The target is a phospholipid/glycerol acyltransferase domain-containing protein from Nocardioidaceae, and the sequence shown may be a single domain of it. The site centres on a strand and the short helix that follows it, flanked by loops and the end of another helix.

Target sequence: MTAAPHLRDPGEDLLEVPRTALLARGRPAAQRLVRSWWDLELHGAEHLPATGGVVVAANHVGWLDGPLLATCAPRPVHVLTKQEMFVGPLGSLLTAAGQVPIDRYAVDRRALDVARRALEQDQVVGVFPEGVRGSGDMATSRPGAAYLALVTGVPVVPVSFLGTRAPGGHADSLPPRGSRLVMTLGAPLRLGRREWPRTQAEVAGAAARVTAAIVETTRQAERTTGLRLPGPLGPTPRTDDTK

The binder is a 126-residue nanobody (VHH) that starts as: EVQLVESGGGLVQPGGSLRLSCAASGFDFSKRSMYWVRQAPGKGLEWVATINRDGSEKYYVDSVKGRFTISRDNAKKSLYLQMNSLRAEDTAVYYCARYGGYDTDSSGRAYSYYYRGQGTLVTVSS

This is the structural model for those sequences.
Amino acid sequence: MTAAPHLRDPGEDLLEVPRTALLARGRPAAQRLVRSWWDLELHGAEHLPATGGVVVAANHVGWLDGPLLATCAPRPVHVLTKQEMFVGPLGSLLTAAGQVPIDRYAVDRRALDVARRALEQDQVVGVFPEGVRGSGDMATSRPGAAYLALVTGVPVVPVSFLGTRAPGGHADSLPPRGSRLVMTLGAPLRLGRREWPRTQAEVAGAAARVTAAIVETTRQAERTTGLRLPGPLGPTPRTDDTK
Amino acid sequence: EVQLVESGGGLVQPGGSLRLSCAASGFDFSKRSMYWVRQAPGKGLEWVATINRDGSEKYYVDSVKGRFTISRDNAKKSLYLQMNSLRAEDTAVYYCARYGGYDTDSSGRAYSYYYRGQGTLVTVSS
Repeated sequence: MTAAPHLRDPGEDLLEVPRTALLARGRPAAQRLVRSWWDLELHGAEHLPATGGVVVAANHVGWLDGPLLATCAPRPVHVLTKQEMFVGPLGSLLTAAGQVPIDRYAVDRRALDVARRALEQDQVVGVFPEGVRGSGDMATSRPGAAYLALVTGVPVVPVSFLGTRAPGGHADSLPPRGSRLVMTLGAPLRLGRREWPRTQAEVAGAAARVTAAIVETTRQAERTTGLRLPGPLGPTPRTDDTK
Repeated sequence: EVQLVESGGGLVQPGGSLRLSCAASGFDFSKRSMYWVRQAPGKGLEWVATINRDGSEKYYVDSVKGRFTISRDNAKKSLYLQMNSLRAEDTAVYYCARYGGYDTDSSGRAYSYYYRGQGTLVTVSS
């Protein structure tokens, strides 16, 4: 219809709330596909509130973490997903499944506004505070999850992924068929809603609490399941010499 | 239907040994990680040990490391716990467990669950 960008007056919804219906309808098929290839265990499902907005904040170790978070949690999750993935048929699928594109190299106020609106409409928003796949030890993290929780007052559920990348595997590698994947939901954090103004110290303190909760959830999961974080990324294979 | 049957419990003196067994049926045992959990009198469930599907990885709660050994025999569909140097605080009902999934209670809240057997009592007493 139009080639021009969508513009709205201040105060209007600049972006629609992510669509949940397609995600919800597609989740059973996605779960069956995952379980046909891997032995997925979800621990701590009771920690995800049945209703209301929730931020789920997860470590990031493998390619499957995003898909697992979006489709295999007890509720549909709208994941903040790097905008580079929103191209071609995959981009159409991610948009249809209500995933939220984000620029991970800058403060992306637009993506955070979309996420905030989703939380205010009692949806679940997924965030990977590390921003990239790696060892999953939370050595670096961004404050987006803490910010969303402070603005909305919704709880943060820390999430740990184990087994979604084999030791030495590269960022896009998949674990071997039949391997055990563990997604663990830790005890909710209730950071409390902070009215304006929010200080830098308050946001930084909340981010540290989110990071600590993910680390603790990971350590508990390692002790009880026997899986371990995979260590650093392996070398990327040469994929550009295909013809 | 999933069935797990524990055996091998009994009364033993401190420092003694017992070997617990668990017979599994109703699922593909060789494709599932298995757990031992225990419940001491008046206390909640405590995770004890985990073994992956082929037995290559074994994990223990700190209080039993060096004393307990988890093992499995996939041909016999059996799980084992060798318990050595037993202490009074090891007194508990021991359960063999397999991750089951999650379900929803009457209020709509999800929860994770495990299948377990009826348990086998281990009493460590002089």

Both chains are numbered sequentially, without an antibody numbering scheme. The binder's CDR1 and CDR3 loops lie along target residues D39 to A50, while CDR2 and the framework reach target G178 and R223 to G226. Each candidate is made from the best design so far, called the parent sequence, and compared with it. Nothing here is measured: all structures and binding outcomes are computed.

## Candidate 1

Problem: Is the variant carrying K31Y and S33E predicted to retain less affinity than the parent sequence?

Solution: Yes, it is predicted to retain far less. In the parent, both CDR1 residues graze target D39, and S33 also brushes target E41 and R180. The variant cannot be placed reliably on the target. Removing a positive charge and adding a negative one beside two acidic residues may be to blame, but neither replacement is tested alone.

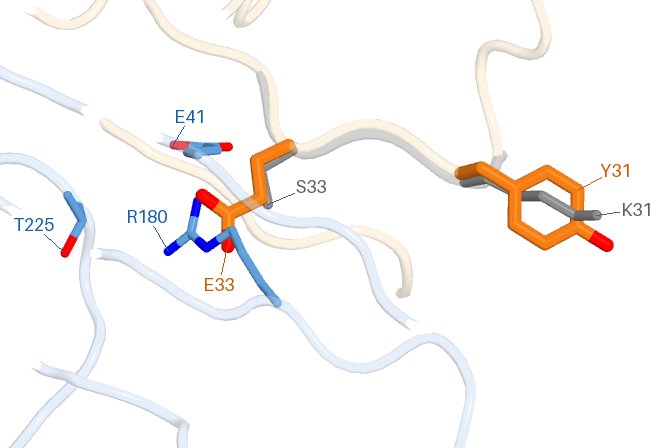
K31Y and S33E laid onto the parent's pose, with old side chains gray, new ones orange, and target E41, R180 and T225 blue. In every panel, a dashed line is a polar contact in that particular model; the discussion ignores those that don't recur across predictions.

## Candidate 2

Problem: Are R32S and G108N together favourable or unfavourable for predicted binding?

Solution: Strongly unfavourable, by prediction. Binder R32 in CDR1 forms a salt bridge with target D39, and binder G108 in CDR3 lightly touches target A50. No dependable complex emerges for the variant. Serine cannot supply the charge, and asparagine adds bulk where there was no side chain, so either could be responsible.

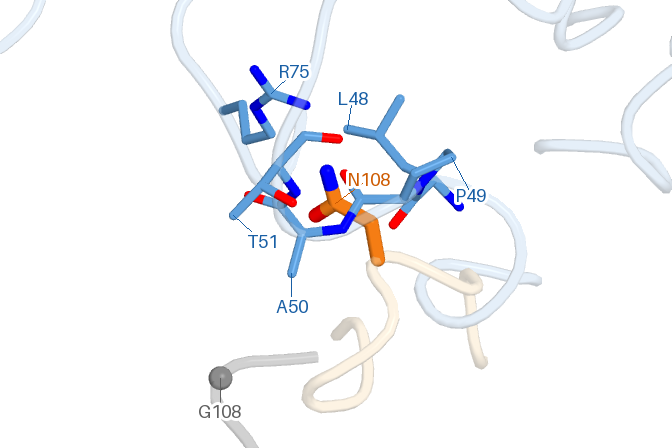
G108N laid onto the parent's pose, near target L48, P49, A50, T51 and R75.

## Candidate 3

Problem: What effect does A110Y have on the binder's computed affinity?

Solution: Computed affinity increases, and A110Y joins the parent sequence. The alanine in CDR3 rests against target A45 and P74 and shares a backbone hydrogen bond with target E46. Tyrosine keeps the first two contacts and extends to target L48, A50 and R75. Its ring probably covers this largely nonpolar patch well enough to outweigh two losses: that backbone bond, and the packing of binder Y114 against target H43.

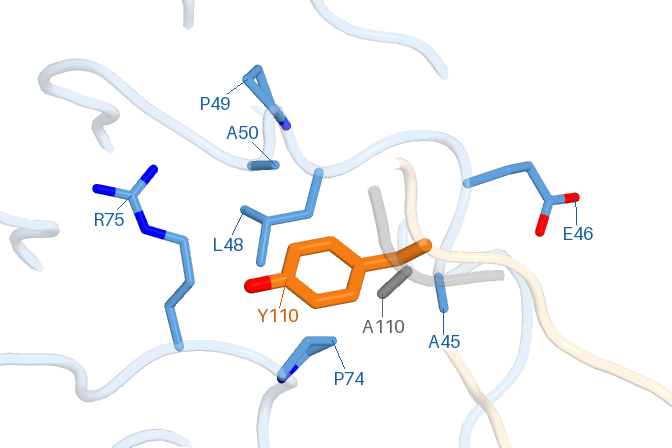
A110Y among target A45, E46, L48, A50, P74 and R75.

## Candidate 4

Problem: Are G108A and S112T together expected to impair binding?

Solution: Yes, predicted binding is severely impaired. Binder S112 in CDR3 hydrogen-bonds to the backbone of target L42, G44 and A45, lies against H43, and bonds to E46 through its own backbone. Binder G108 just reaches target A50. Each replacement adds only a methyl group, yet the variant has no trustworthy binding mode. Crowding or a changed loop shape is plausible at either position.

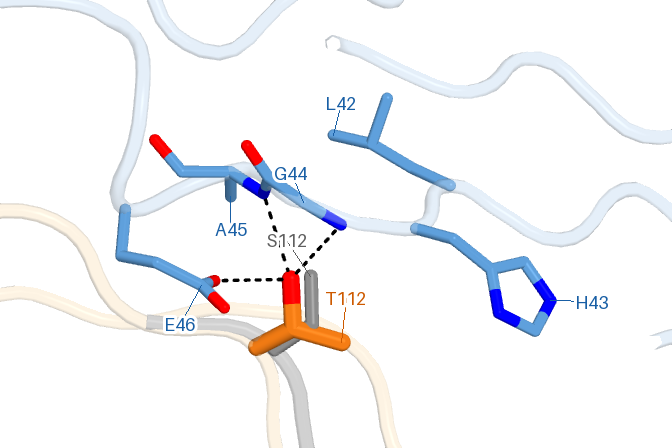
S112T beside target L42, H43, G44, A45 and E46.

## Candidate 5

Problem: Is Y110V predicted to be a gain-of-affinity replacement?

Solution: No, it sharply reduces predicted affinity. The tyrosine spans target A45, L48, A50, P74 and R75, whereas the valine variant finds no convincing position. Size alone cannot explain this, since the smaller alanine supports a complex. Valine branches next to the backbone and may distort the loop without offering the reach of a ring.

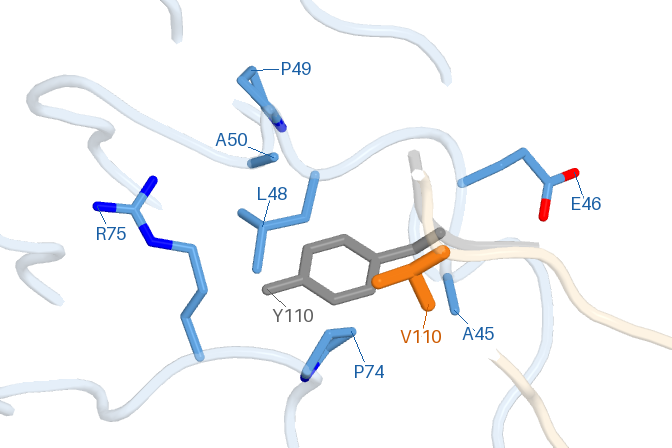
Y110V facing target A45, L48, A50, P74 and R75.

## Candidate 6

Problem: In what direction, if any, does Y113S move modelled binding?

Solution: Steeply downward, in the prediction. Binder Y113 has no consistent contact with the target, and the variant's placement is uncertain, so contacts do not explain the result. The ring may support the CDR3 shape that presents its neighbours, S112 and Y114.

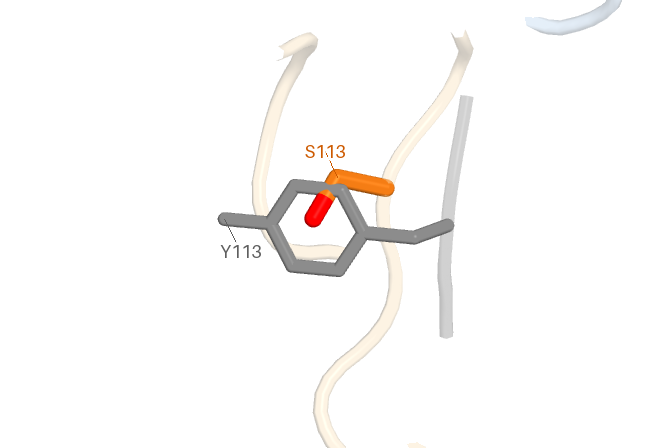
Y113S, with no target residue close enough to be drawn.

## Candidate 7

Problem: Is the Y114L variant expected to retain less affinity than the parent sequence?

Solution: Yes, its expected affinity is much lower. Binder Y114 in CDR3 hydrogen-bonds to target H43, and with leucine no reliable complex is obtained. Leucine lacks both the hydroxyl and the flat aromatic ring, and this candidate alone cannot tell which loss matters.

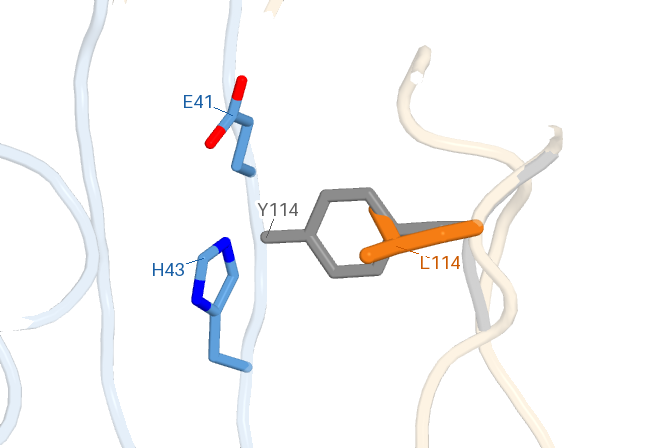
Y114L laid onto the parent's pose, beside target E41 and H43.

## Candidate 8

Problem: Is the pairing of R32Q with Y114F favourable or unfavourable for computed binding?

Solution: It is computed to be highly unfavourable. Glutamine lacks the charge for the salt bridge from binder R32 to target D39, and phenylalanine lacks the hydroxyl with which binder Y114 can bond to target H43. The variant's position is too uncertain to read new contacts from it, and this comparison does not separate the two replacements.

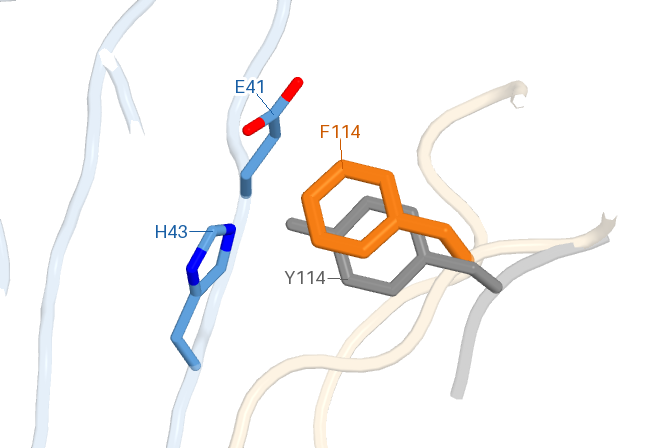
Y114F laid onto the parent's pose, beside target E41 and H43.

## Candidate 9

Problem: How does Y102W affect predicted affinity for the target?

Solution: It has no discernible effect on predicted affinity, so the parent sequence keeps Y102. Either ring at this CDR3 position sits against target L42, A45 and P74. Binder Y114 also regains its packing against target H43, without an overall benefit. Tyrosine seems already to cover the useful surface, leaving the larger tryptophan little to add.

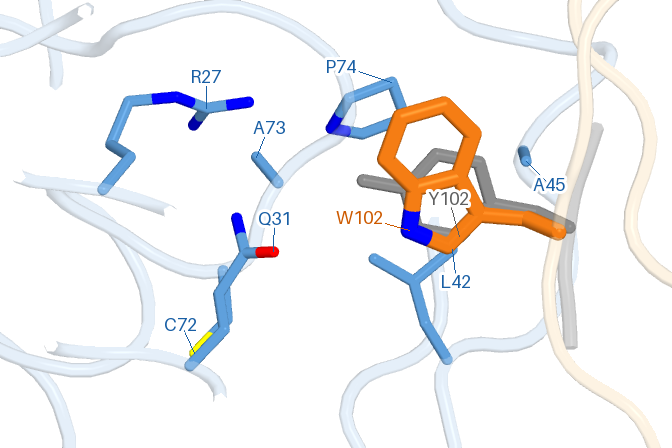
Y102W near target R27, Q31, L42, A45 and P74.

## Candidate 10

Problem: Do S30G and R32K together impair modelled binding?

Solution: No, they improve modelled binding, and both are carried forward. Binder position 30 makes no lasting target contact as serine or glycine. At binder position 32, the salt bridge to target D39 gives way to a glancing touch, while binder Y114 again packs against target H43. The CDR1 contacts do not explain the gain. Glycine may let the loop relax while lysine preserves the positive charge, but neither can be credited alone.

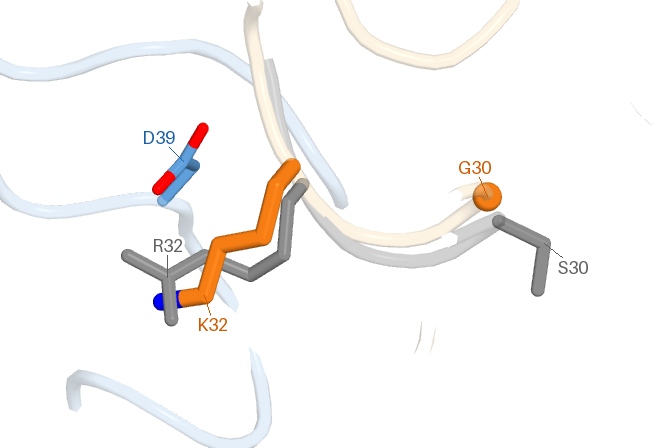
R32K and S30G with target D39.

## Candidate 11

Problem: Do K31Y and Y99M together bring a predicted gain of affinity?

Solution: No, predicted affinity falls greatly. Binder position 31 grazes target D39 as either residue. In CDR3, methionine keeps the packing of Y99 against target E41, L42 and H43 but loses its hydrogen bond to the L42 backbone. Elsewhere, binder K32 gains a salt bridge with target D39, and binder S33 takes over from binder T50 in packing against target R180. The lost hydrogen bond is a plausible cause, though K31Y, also present in candidate 1, may contribute.

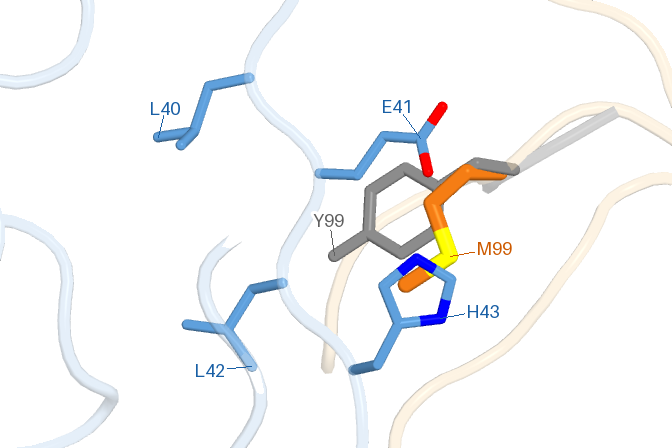
Y99M along target L40, E41, L42 and H43.

## Candidate 12

Problem: Which way, if at all, is G108I expected to move binding?

Solution: Expected binding moves far downward. The glycine makes only slight contact with target A50, and the isoleucine variant has no credible placement. Unlike candidates 2 and 4, this one isolates position 108. All three fit the idea that CDR3 needs glycine's small size or backbone freedom here.

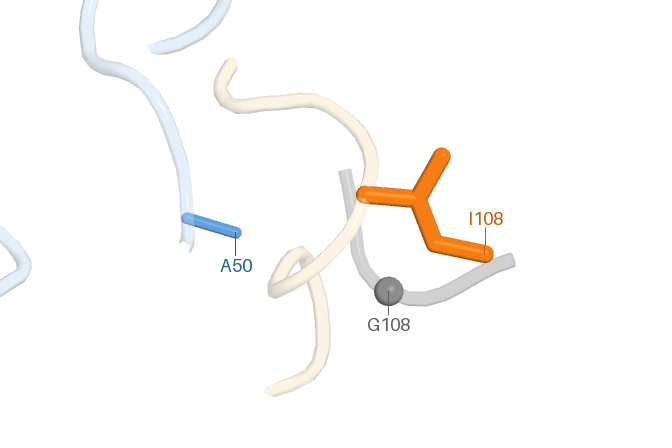
G108I laid onto the parent's pose, next to target A50.

## Candidate 13

Problem: Does the Y110D variant retain less computed affinity than the parent sequence?

Solution: Yes, its computed affinity is far lower. The tyrosine lies across target A45, L48, A50, P74 and R75, while aspartate yields no well-defined complex. Burying a short, charged side chain on this mostly nonpolar patch is probably costly, even with target R75 nearby.

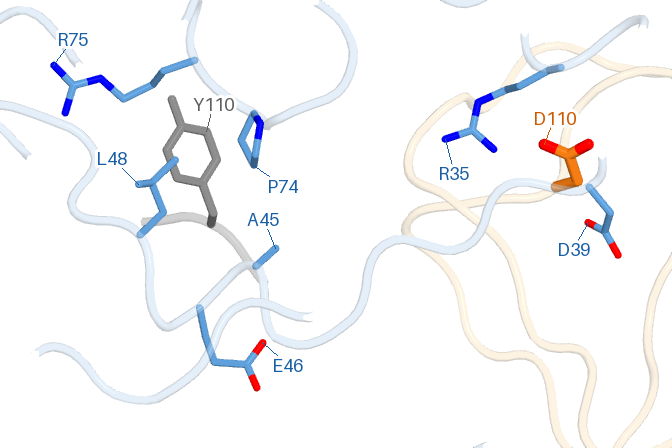
Y110D laid onto the parent's pose, near target A45, E46, L48, P74 and R75.

## Candidate 14

Problem: Is Y114F on its own favourable or unfavourable for predicted binding?

Solution: It is predicted to be favourable, and it is kept. Phenylalanine gives up the hydrogen bond to target H43 but still packs against that residue. Set beside Y114L, this suggests that the ring matters and the hydroxyl is dispensable. It also makes R32Q the likelier cause of the loss in candidate 8, although the parent sequences differ.

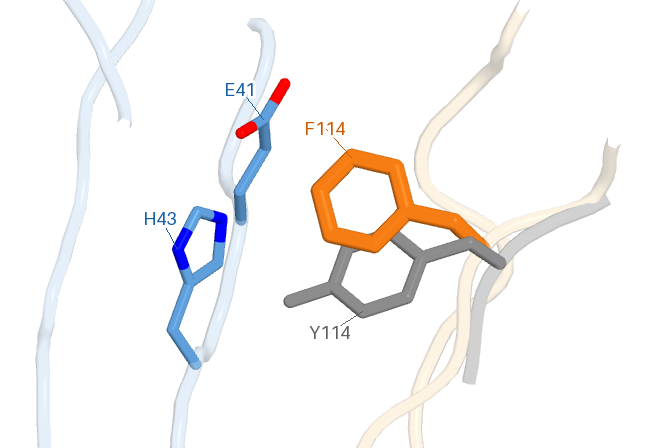
Y114F beside target E41 and H43.

## What the target asks of a binder

Candidate 14 is the best design overall. It carries S30G, R32K, A110Y and Y114F and is predicted to bind far better than the start, with moderate confidence in the modelled interface.

Final sequence: EVQLVESGGGLVQPGGSLRLSCAASGFDFGKKSMYWVRQAPGKGLEWVATINRDGSEKYYVDSVKGRFTISRDNAKKSLYLQMNSLRAEDTAVYYCARYGGYDTDSSGRYYSYFYRGQGTLVTVSS

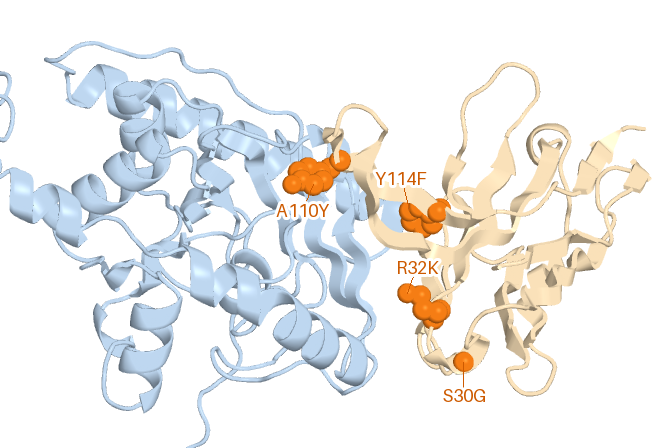
The whole final complex, with the target pale blue, the binder pale orange, and side chains that differ from the start as orange spheres.

The predictions favour an aromatic CDR3: tyrosine at 110 over the patch around target A45, L48 and P74, tyrosine or tryptophan at 102, and phenylalanine at 114 against target H43. Binder Y99 and S112 add hydrogen bonds to the target backbone and appear worth keeping, although neither is varied alone.

In CDR1, the favoured designs have a positive side chain at 32 and a small polar one at 33. In the final complex, binder K32 forms a salt bridge with target D39, binder S33 hydrogen-bonds to the same residue, and binder Y35 bonds to target E41 and R180. The untested binder rings W47 and Y59 cover target R223 to L227.

The predictions disfavour valine or aspartate at binder position 110, loss of the ring at 113 or 114, and a bulky replacement for G108. Less certainly, because the evidence comes from paired replacements, they also argue against removing positive charge from CDR1 or adding an acid opposite target D39 and E41.